Designing a minibinder against a Rothia DUF6318 protein

The target is a DUF6318 domain-containing protein from Rothia, and the sequence may represent just one domain. Its site is a largely hydrophobic surface of helices and strands, bordered by charged side chains and loops.

Target sequence: MTSSSSKPVALSRRAVLGAGGVGLAAVLSACARTVHPPVDTAASESASASASASPTLPSANKSYKGKVTFDNFEKNGEYVPATAEKKAQNVPKPIMPEKVQELSIDGIYALIGYWISSFNYLALTGDIEPMKKTDLSTDYTKELEPMIKLYETGRGWIYDTSEPMSVYLLTDTPTQIEGDRILYYWRARSLVDQNAKRHLTEGDNRDKALTGAEDSQGQAMRIVVEYKEGAWFMSTQKDKDGDKSTESASPSAS

Starting binder: RRRRFRLRRYAQLLFFLYYFLRHFFSDSDDPEFPPPSAKFEEELEELEEEFEEEEEEEEEEEEE

Here is the predicted structure of the unmutated complex.
Amino acid sequence: MTSSSSKPVALSRRAVLGAGGVGLAAVLSACARTVHPPVDTAASESASASASASPTLPSANKSYKGKVTFDNFEKNGEYVPATAEKKAQNVPKPIMPEKVQELSIDGIYALIGYWISSFNYLALTGDIEPMKKTDLSTDYTKELEPMIKLYETGRGWIYDTSEPMSVYLLTDTPTQIEGDRILYYWRARSLVDQNAKRHLTEGDNRDKALTGAEDSQGQAMRIVVEYKEGAWFMSTQKDKDGDKSTESASPSAS
Amino acid sequence: RRRRFRLRRYAQLLFFLYYFLRHFFSDSDDPEFPPPSAKFEEELEELEEEFEEEEEEEEEEEEE
Repeated sequence: MTSSSSKPVALSRRAVLGAGGVGLAAVLSACARTVHPPVDTAASESASASASASPTLPSANKSYKGKVTFDNFEKNGEYVPATAEKKAQNVPKPIMPEKVQELSIDGIYALIGYWISSFNYLALTGDIEPMKKTDLSTDYTKELEPMIKLYETGRGWIYDTSEPMSVYLLTDTPTQIEGDRILYYWRARSLVDQNAKRHLTEGDNRDKALTGAEDSQGQAMRIVVEYKEGAWFMSTQKDKDGDKSTESASPSAS
Repeated sequence: RRRRFRLRRYAQLLFFLYYFLRHFFSDSDDPEFPPPSAKFEEELEELEEEFEEEEEEEEEEEEE
């Protein structure tokens, strides 16, 4: 930025080519086709890395907006819903569908549905094993330990619901995230079932509604997913800052 | 248009989990499962603000 002492800060957010740039241009090079600015770079042969850096998913020709659905469950007996007196039994267990391996919007949607169902399974049973298949981060699984411990010790459960959490996608399709990893996010809103209650076996405040009427609007969220190792996963690890997305990096790196 | 996304708190899944845990353990007087601390609530608010800022920034860019 030496050309004219602009307040660098100002930063220029001048609409740099980055915006229209590389990411979209790679659309035709989805699937390993490596079309990048040429360059003389013959030297660096990380063409494969480059090729996988940002393929754009095929168009789906449909909208996925709305409540996420999932129907791939294993049943282990007759489901008995939880009550204030007894936790649920034989809760249907979600199974990761093969669709999750597809590099497509359908694959993202299937992963999200599995994640929601595996969270609900954890919330109703204390069993985290299905959910672990969506995210390998140990930091993430640590945050779930209180619910696991609650069920392991028999000191509480959720009742009066078979679907504690539901999720609504707010856009027709997900948004690609800039970078060399295959990352997408989907704006969503999560709702906790207004009928849901929790039971604790100790103390004086044992039974309580899980939400109040003021929570009927739910919570906004963004679901971030990454394609790696042949499948979609929830992206729960922090990046090493690689992207700062903080406004400064991008404009200068142009 | 591709969207730059700040991944420092990219796991909005953590935000939902914190929100859910706040509701579950609210008013708990089981000493092993206490209600959320004030620091936990601050972290939730910080995540909410970060999410709202990204939403507003995205909308402003589209209006131009």

The binder has 64 residues, so every residue numbered above 100 here is the target's. Its second helix lies along the site, and its acidic third helix faces Arg187 and Arg222. All structures and binding changes below are computed predictions, not observations. Each step is compared with the working design, the best so far.

The first step, Y10R, is predicted to destabilize the complex. Tyr10 rests against Thr236, Gln237 and Lys238, whereas the arginine variant has no reliable placement on the target. A positive charge near Lys238 may be unwelcome, and the replacement is dropped.

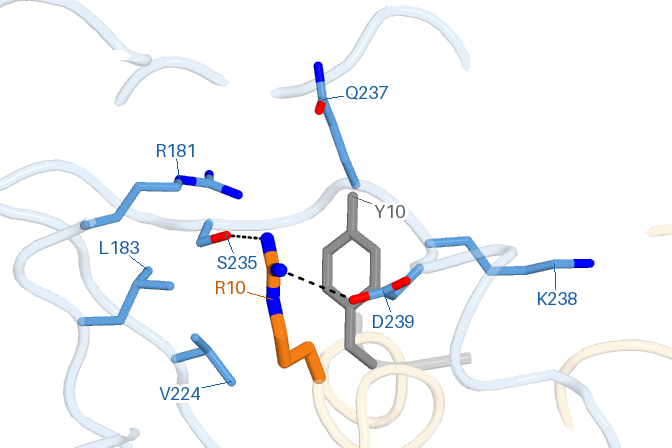
Y10R near Val224, Gln237 and Lys238, with the old side chain gray, the new one orange and target residues blue. Each close-up shows one of several predicted models, with close polar atoms joined by dashes; the text counts only contacts that most of the models share.

With R4K, predicted binding is unchanged. Arg4, in the first helix, only grazes Glu178, and lysine keeps the charge without a lasting contact. Little seems at stake here, and arginine stays.

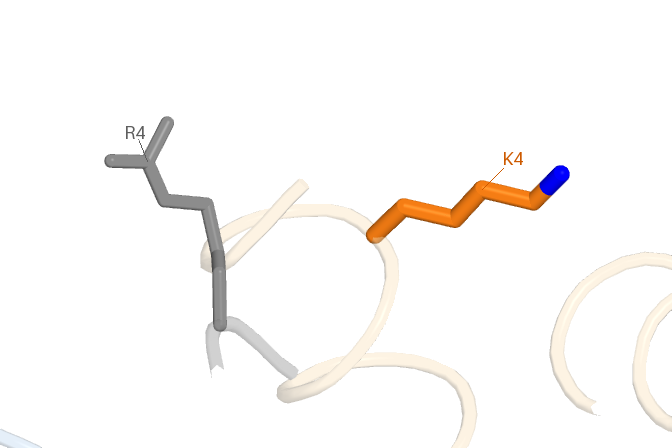
R4K, with the old binder overlaid on the new pose and no target residue close enough to draw.

F24L is predicted to boost binding. Near the end of the second helix, Phe24 contacts Leu150, Trp157, Ile158, Arg198, Leu200 and Leu210. Leucine gives up Trp157 and Leu200, gains Met147 and preserves the backbone hydrogen bond to Arg198, while neighboring Phe20 reaches Pro164. The smaller hydrophobic side chain may let this end of the helix settle better. Leu24 enters the working design.

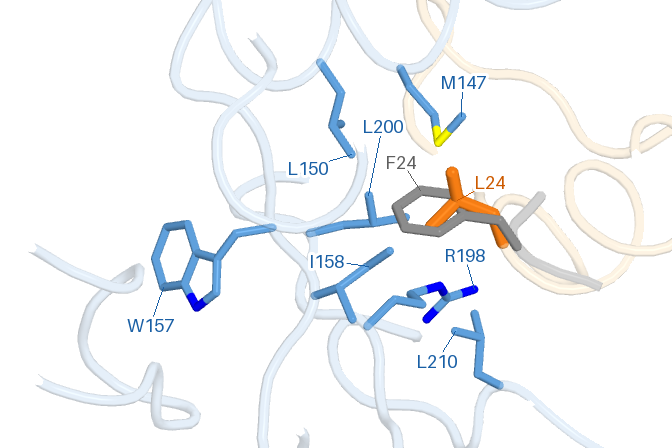
F24L among Met147, Leu150, Trp157, Ile158, Arg198, Leu200 and Leu210.

L17F is predicted to be neutral. Midway along the same helix, Leu17 touches Tyr140, Glu143 and Leu144. Phenylalanine leaves Glu143 and extends to Trp115, Phe119 and Leu136, but the binder shifts and Phe15 loses Gln219. The pocket appears to have room for a ring, with gains and losses perhaps cancelling. Leucine remains.

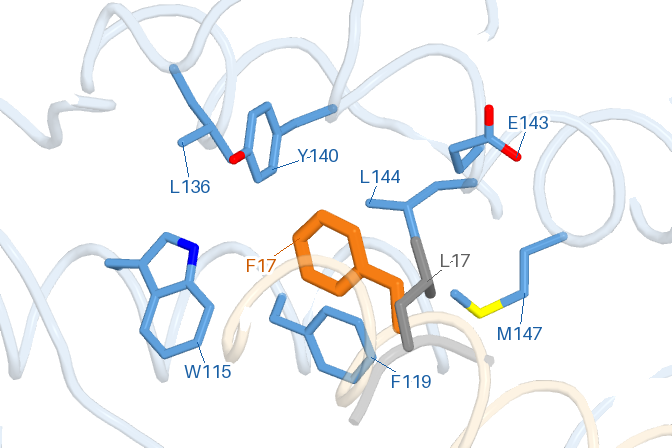
L17F beside Trp115, Phe119, Leu136, Tyr140 and Leu144.

Next comes E48K, which leaves predicted binding unchanged. Neither side chain at this third-helix position engages the target consistently, which may explain why reversing the charge matters so little. It is not retained.

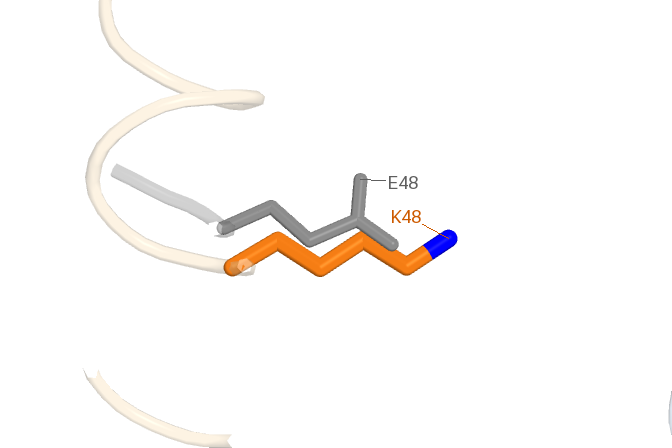
E48K, with no target residue near enough to show.

E59Q is predicted to be deleterious. Glu59, further along that helix, brushes Arg187, and glutamine has no stable partner. The binder moves, and its loop residues Ser26 and Asp27 lose packing against Lys208 and Asn205. Weaker attraction to the arginine is possible, but so marginal a contact hardly explains the result. Glutamate stays.

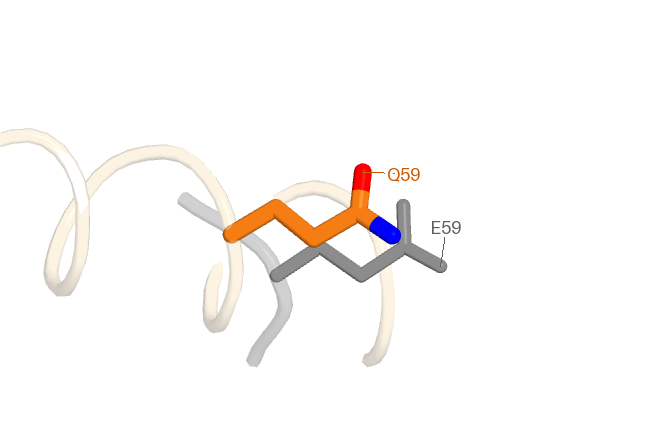
E59Q, with the old binder superimposed on the new pose and no target residue in drawing range.

The pair L13I/S26A is predicted to stabilize the complex. In the second helix, isoleucine meets Trp115 and Tyr140 just as leucine does. In the following loop, alanine gives up serine's hydrogen bond to Lys208 but still lies against it and keeps the backbone bond to Arg198. The pose shifts, yet the contacts offer no clear reason for the gain, and neither replacement can be credited alone. Both are carried forward.

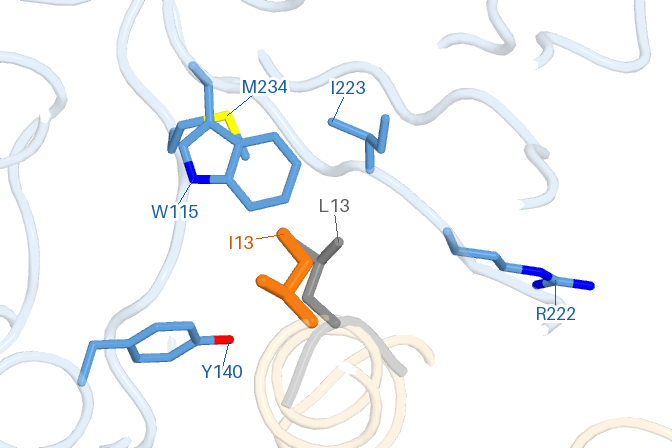
L13I near Trp115, Tyr140 and Met234, with the old binder overlaid on the new pose.

With E43K, predicted binding is improved. Neither residue at this third-helix position holds a contact with the target, so the interface supplies no direct explanation. Lysine might ease repulsion within the glutamate-rich helix and thereby alter how the binder sits. It joins the working design.

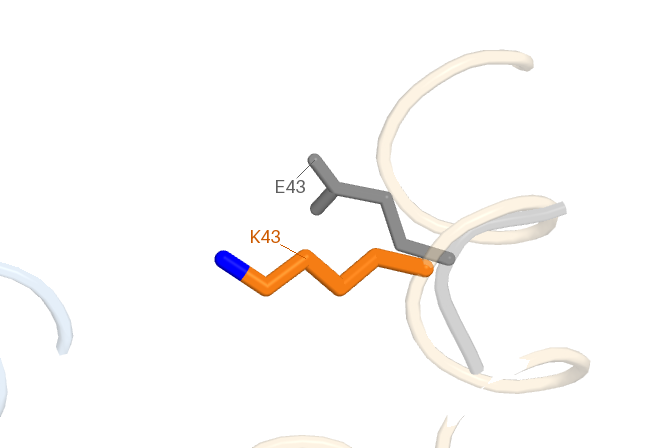
E43K, with no target residue close enough to appear.

R8K is predicted to be neutral. Arg8, in the first helix, skims Lys238 and Asp243, and lysine skims Lys238 and Asp239. One loosely placed positive charge seems as good as the other, and arginine is kept.

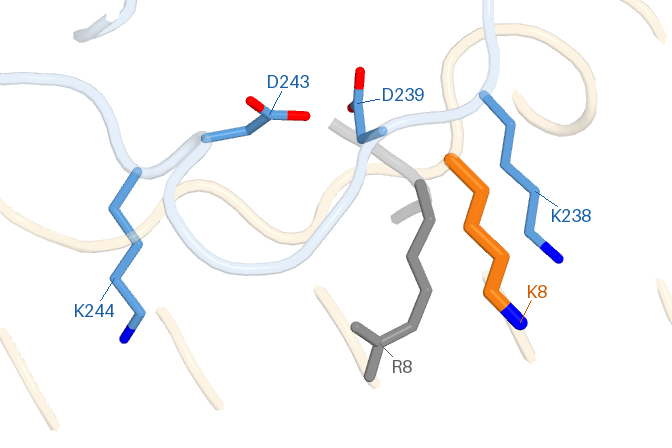
R8K near Lys238, Asp239, Asp243 and Lys244.

L17S/D30Q is predicted to diminish binding sharply. Leu17 now sits against Phe119, Tyr140 and Leu144, while serine reaches only Tyr140, to which it hydrogen-bonds. In the loop, the salt bridge from Asp30 to Arg155 becomes a hydrogen bond from glutamine. Leaving a hydrophobic pocket underfilled is a plausible cause, although the effects are not separated. Both replacements are discarded.

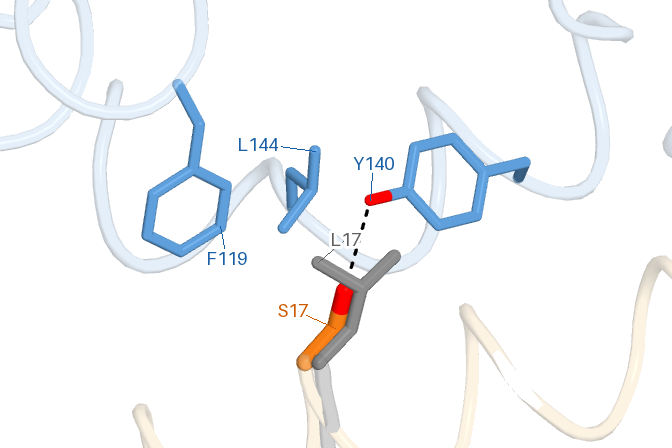
L17S beside Phe119, Tyr140 and Leu144.

Predicted binding is unchanged by F51E/E58D, both in the third helix. Phe51 leans on Ala220, which glutamate scarcely reaches. Glu58 forms salt bridges with Arg187 and Arg222, and the shorter aspartate retains the latter. These arginines seem to tolerate different arrangements of acidic partners. The pair is not adopted.

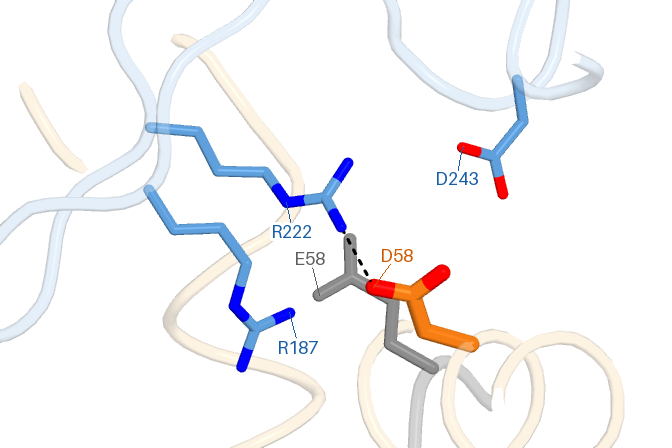
E58D near Arg187, Arg222 and Asp243, with the old binder laid over the new pose.

H23K is predicted to have a neutral effect. His23, in the second helix, lies against Leu210 and hydrogen-bonds to its backbone. Lysine keeps the packing and exchanges that bond for salt bridges to Glu214 and Asp215. Exposed ion pairs compete with water, so the trade may be even. Histidine remains.

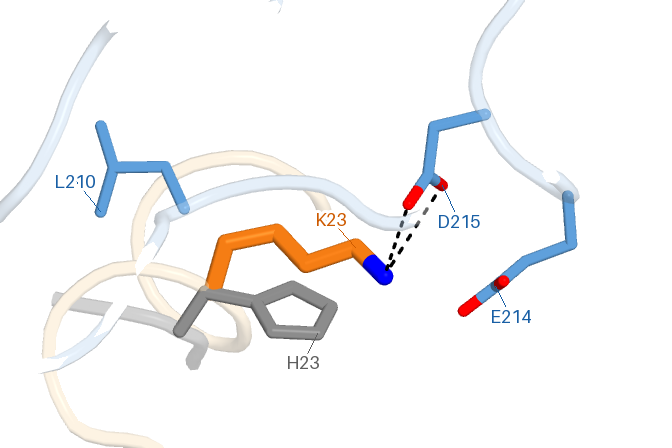
H23K with Leu210, Glu214 and Asp215.

Q12K/F25R is predicted to destabilize the complex severely. At opposite ends of the second helix, Gln12 contacts Met221 and Arg222, and Phe25 covers Pro146 and Leu150. The variant cannot be placed with confidence, so its contacts are unknown. Lysine may repel Arg222, and arginine may suit the hydrophobic patch poorly, but the share of each is unresolved. Neither is kept.

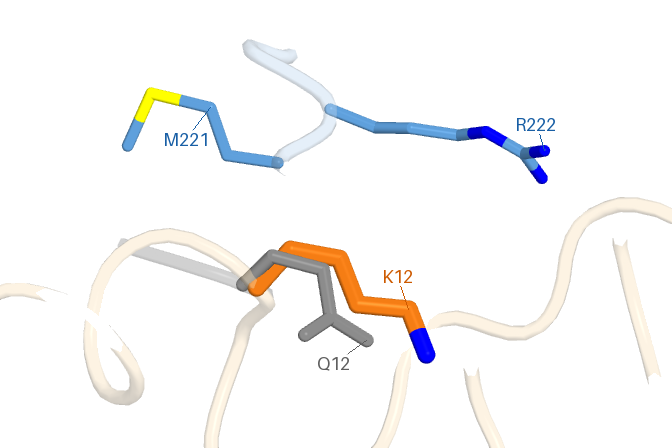
Q12K next to Met221 and Arg222.

Y19L leaves predicted binding unchanged. Tyr19, in the second helix, hydrogen-bonds to Asp215 and touches Gln219. Leucine retains only Gln219, while His23 picks up a bond to Asp215, possibly compensating. The working design keeps tyrosine.

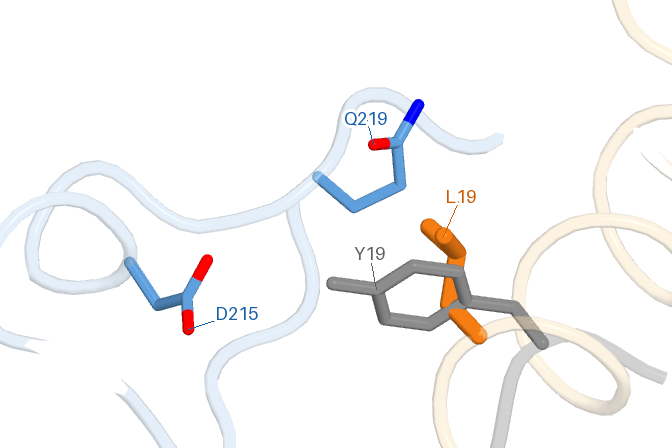
Y19L beside Asp215 and Gln219.

Y10N/A11D/L17F/F40Y is predicted to be beneficial. Tyr10 by now lacks a persistent contact, whereas asparagine tucks against Leu136, Tyr140 and Val224 and hydrogen-bonds to the backbones of Val224 and Met234. Ala11 merely brushes Thr236, while aspartate hydrogen-bonds to Tyr140. Phe17 adds Trp115, Leu136 and Glu143 to leucine's contacts, and the loop residue Tyr40 grazes Glu143, where phenylalanine had no partner. The binder shifts, bringing Arg8 to the Glu178 backbone.

Since L17F alone was predicted to be neutral in an earlier design, the new polar anchors at the start of the second helix may matter, though none is tested separately. All four replacements are carried forward.

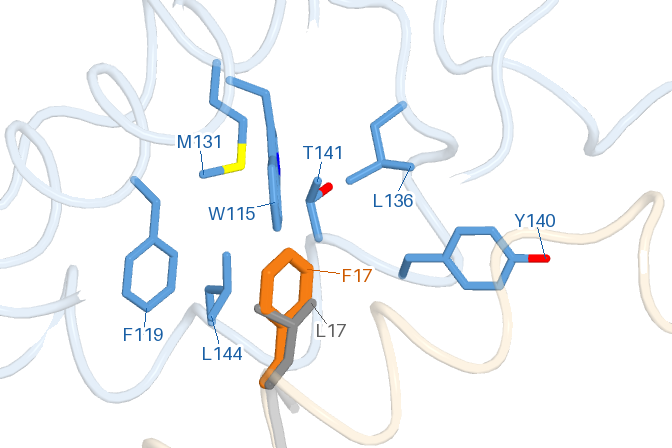
L17F among Trp115, Phe119, Met131, Leu136, Tyr140 and Leu144.

With Q12P/F17I, predicted binding is reduced. Proline still touches Met221 and Arg222 but loses glutamine's hydrogen bond to the Arg222 backbone, and it may strain the helix. Isoleucine keeps Tyr140, Glu143 and Leu144 without reaching Trp115, Phe119 or Leu136. Either loss could contribute, and the pair is set aside.

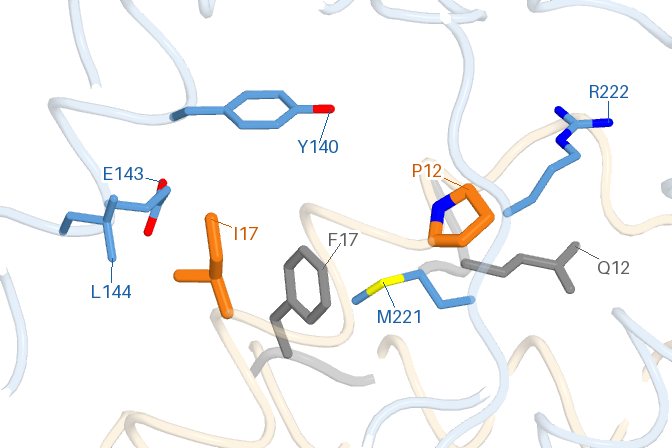
Q12P and F17I near Tyr140, Glu143, Leu144, Met221 and Arg222, with the old binder overlaid on the new pose.

Q12D/D29H/D30N/E58W is predicted to be neutral. Asp12 preserves glutamine's contacts and adds a salt bridge to Arg222. In the loop, His29 removes a like-charge encounter with Asp204 but also a hydrogen bond to its backbone. Asn30 and Trp58 forfeit salt bridges to Arg155 and Arg187, respectively. Gains and losses may balance, and the working design stands.

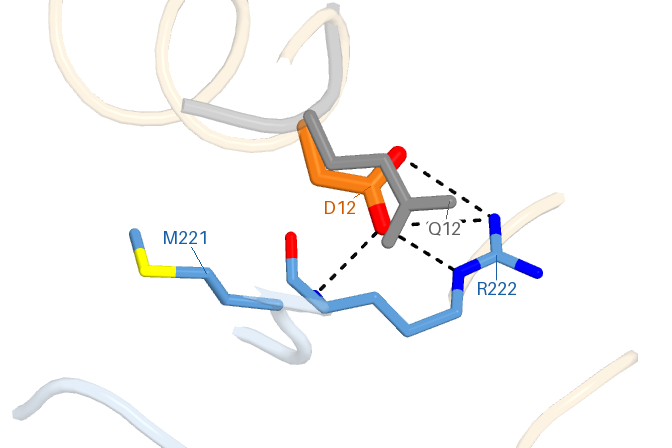
Q12D beside Met221 and Arg222.

The best design overall carries Y10N/A11D/L13I/L17F/F24L/S26A/F40Y/E43K. It is predicted to bind far better than the starting binder, with a confidently modelled interface.

Final binder: RRRRFRLRRNDQILFFFYYFLRHLFADSDDPEFPPPSAKYEEKLEELEEEFEEEEEEEEEEEEE

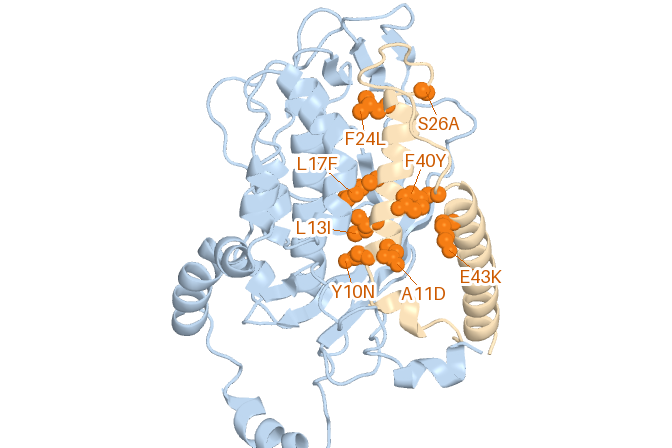
The final complex, with the target pale blue, the binder pale orange and side chains that differ from the start as orange spheres.

For this target, the predictions favor a helix with a continuous hydrophobic face. Ile13, Phe16, Phe17, Phe20 and Leu21 cover the surface around Trp115, Phe119, Tyr140 and Met147, although positions 16, 20 and 21 were never varied. Position 17 accepts leucine or phenylalanine, position 24 prefers leucine to phenylalanine, and Phe25 covers Pro146 and Leu150. At the start of the helix, the favored design uses small polar side chains, Asn10 and Asp11, to bond with the target's backbone and Tyr140. Glutamine or aspartate at position 12 suits Arg222, and acidic third-helix residues complement Arg187 and Arg222, though individual salt bridges appear negotiable.

The predictions argue against arginine at position 10 and glutamine at 59. On the evidence of paired replacements only, they also discourage serine or isoleucine at 17, lysine or proline at 12, and arginine at 25.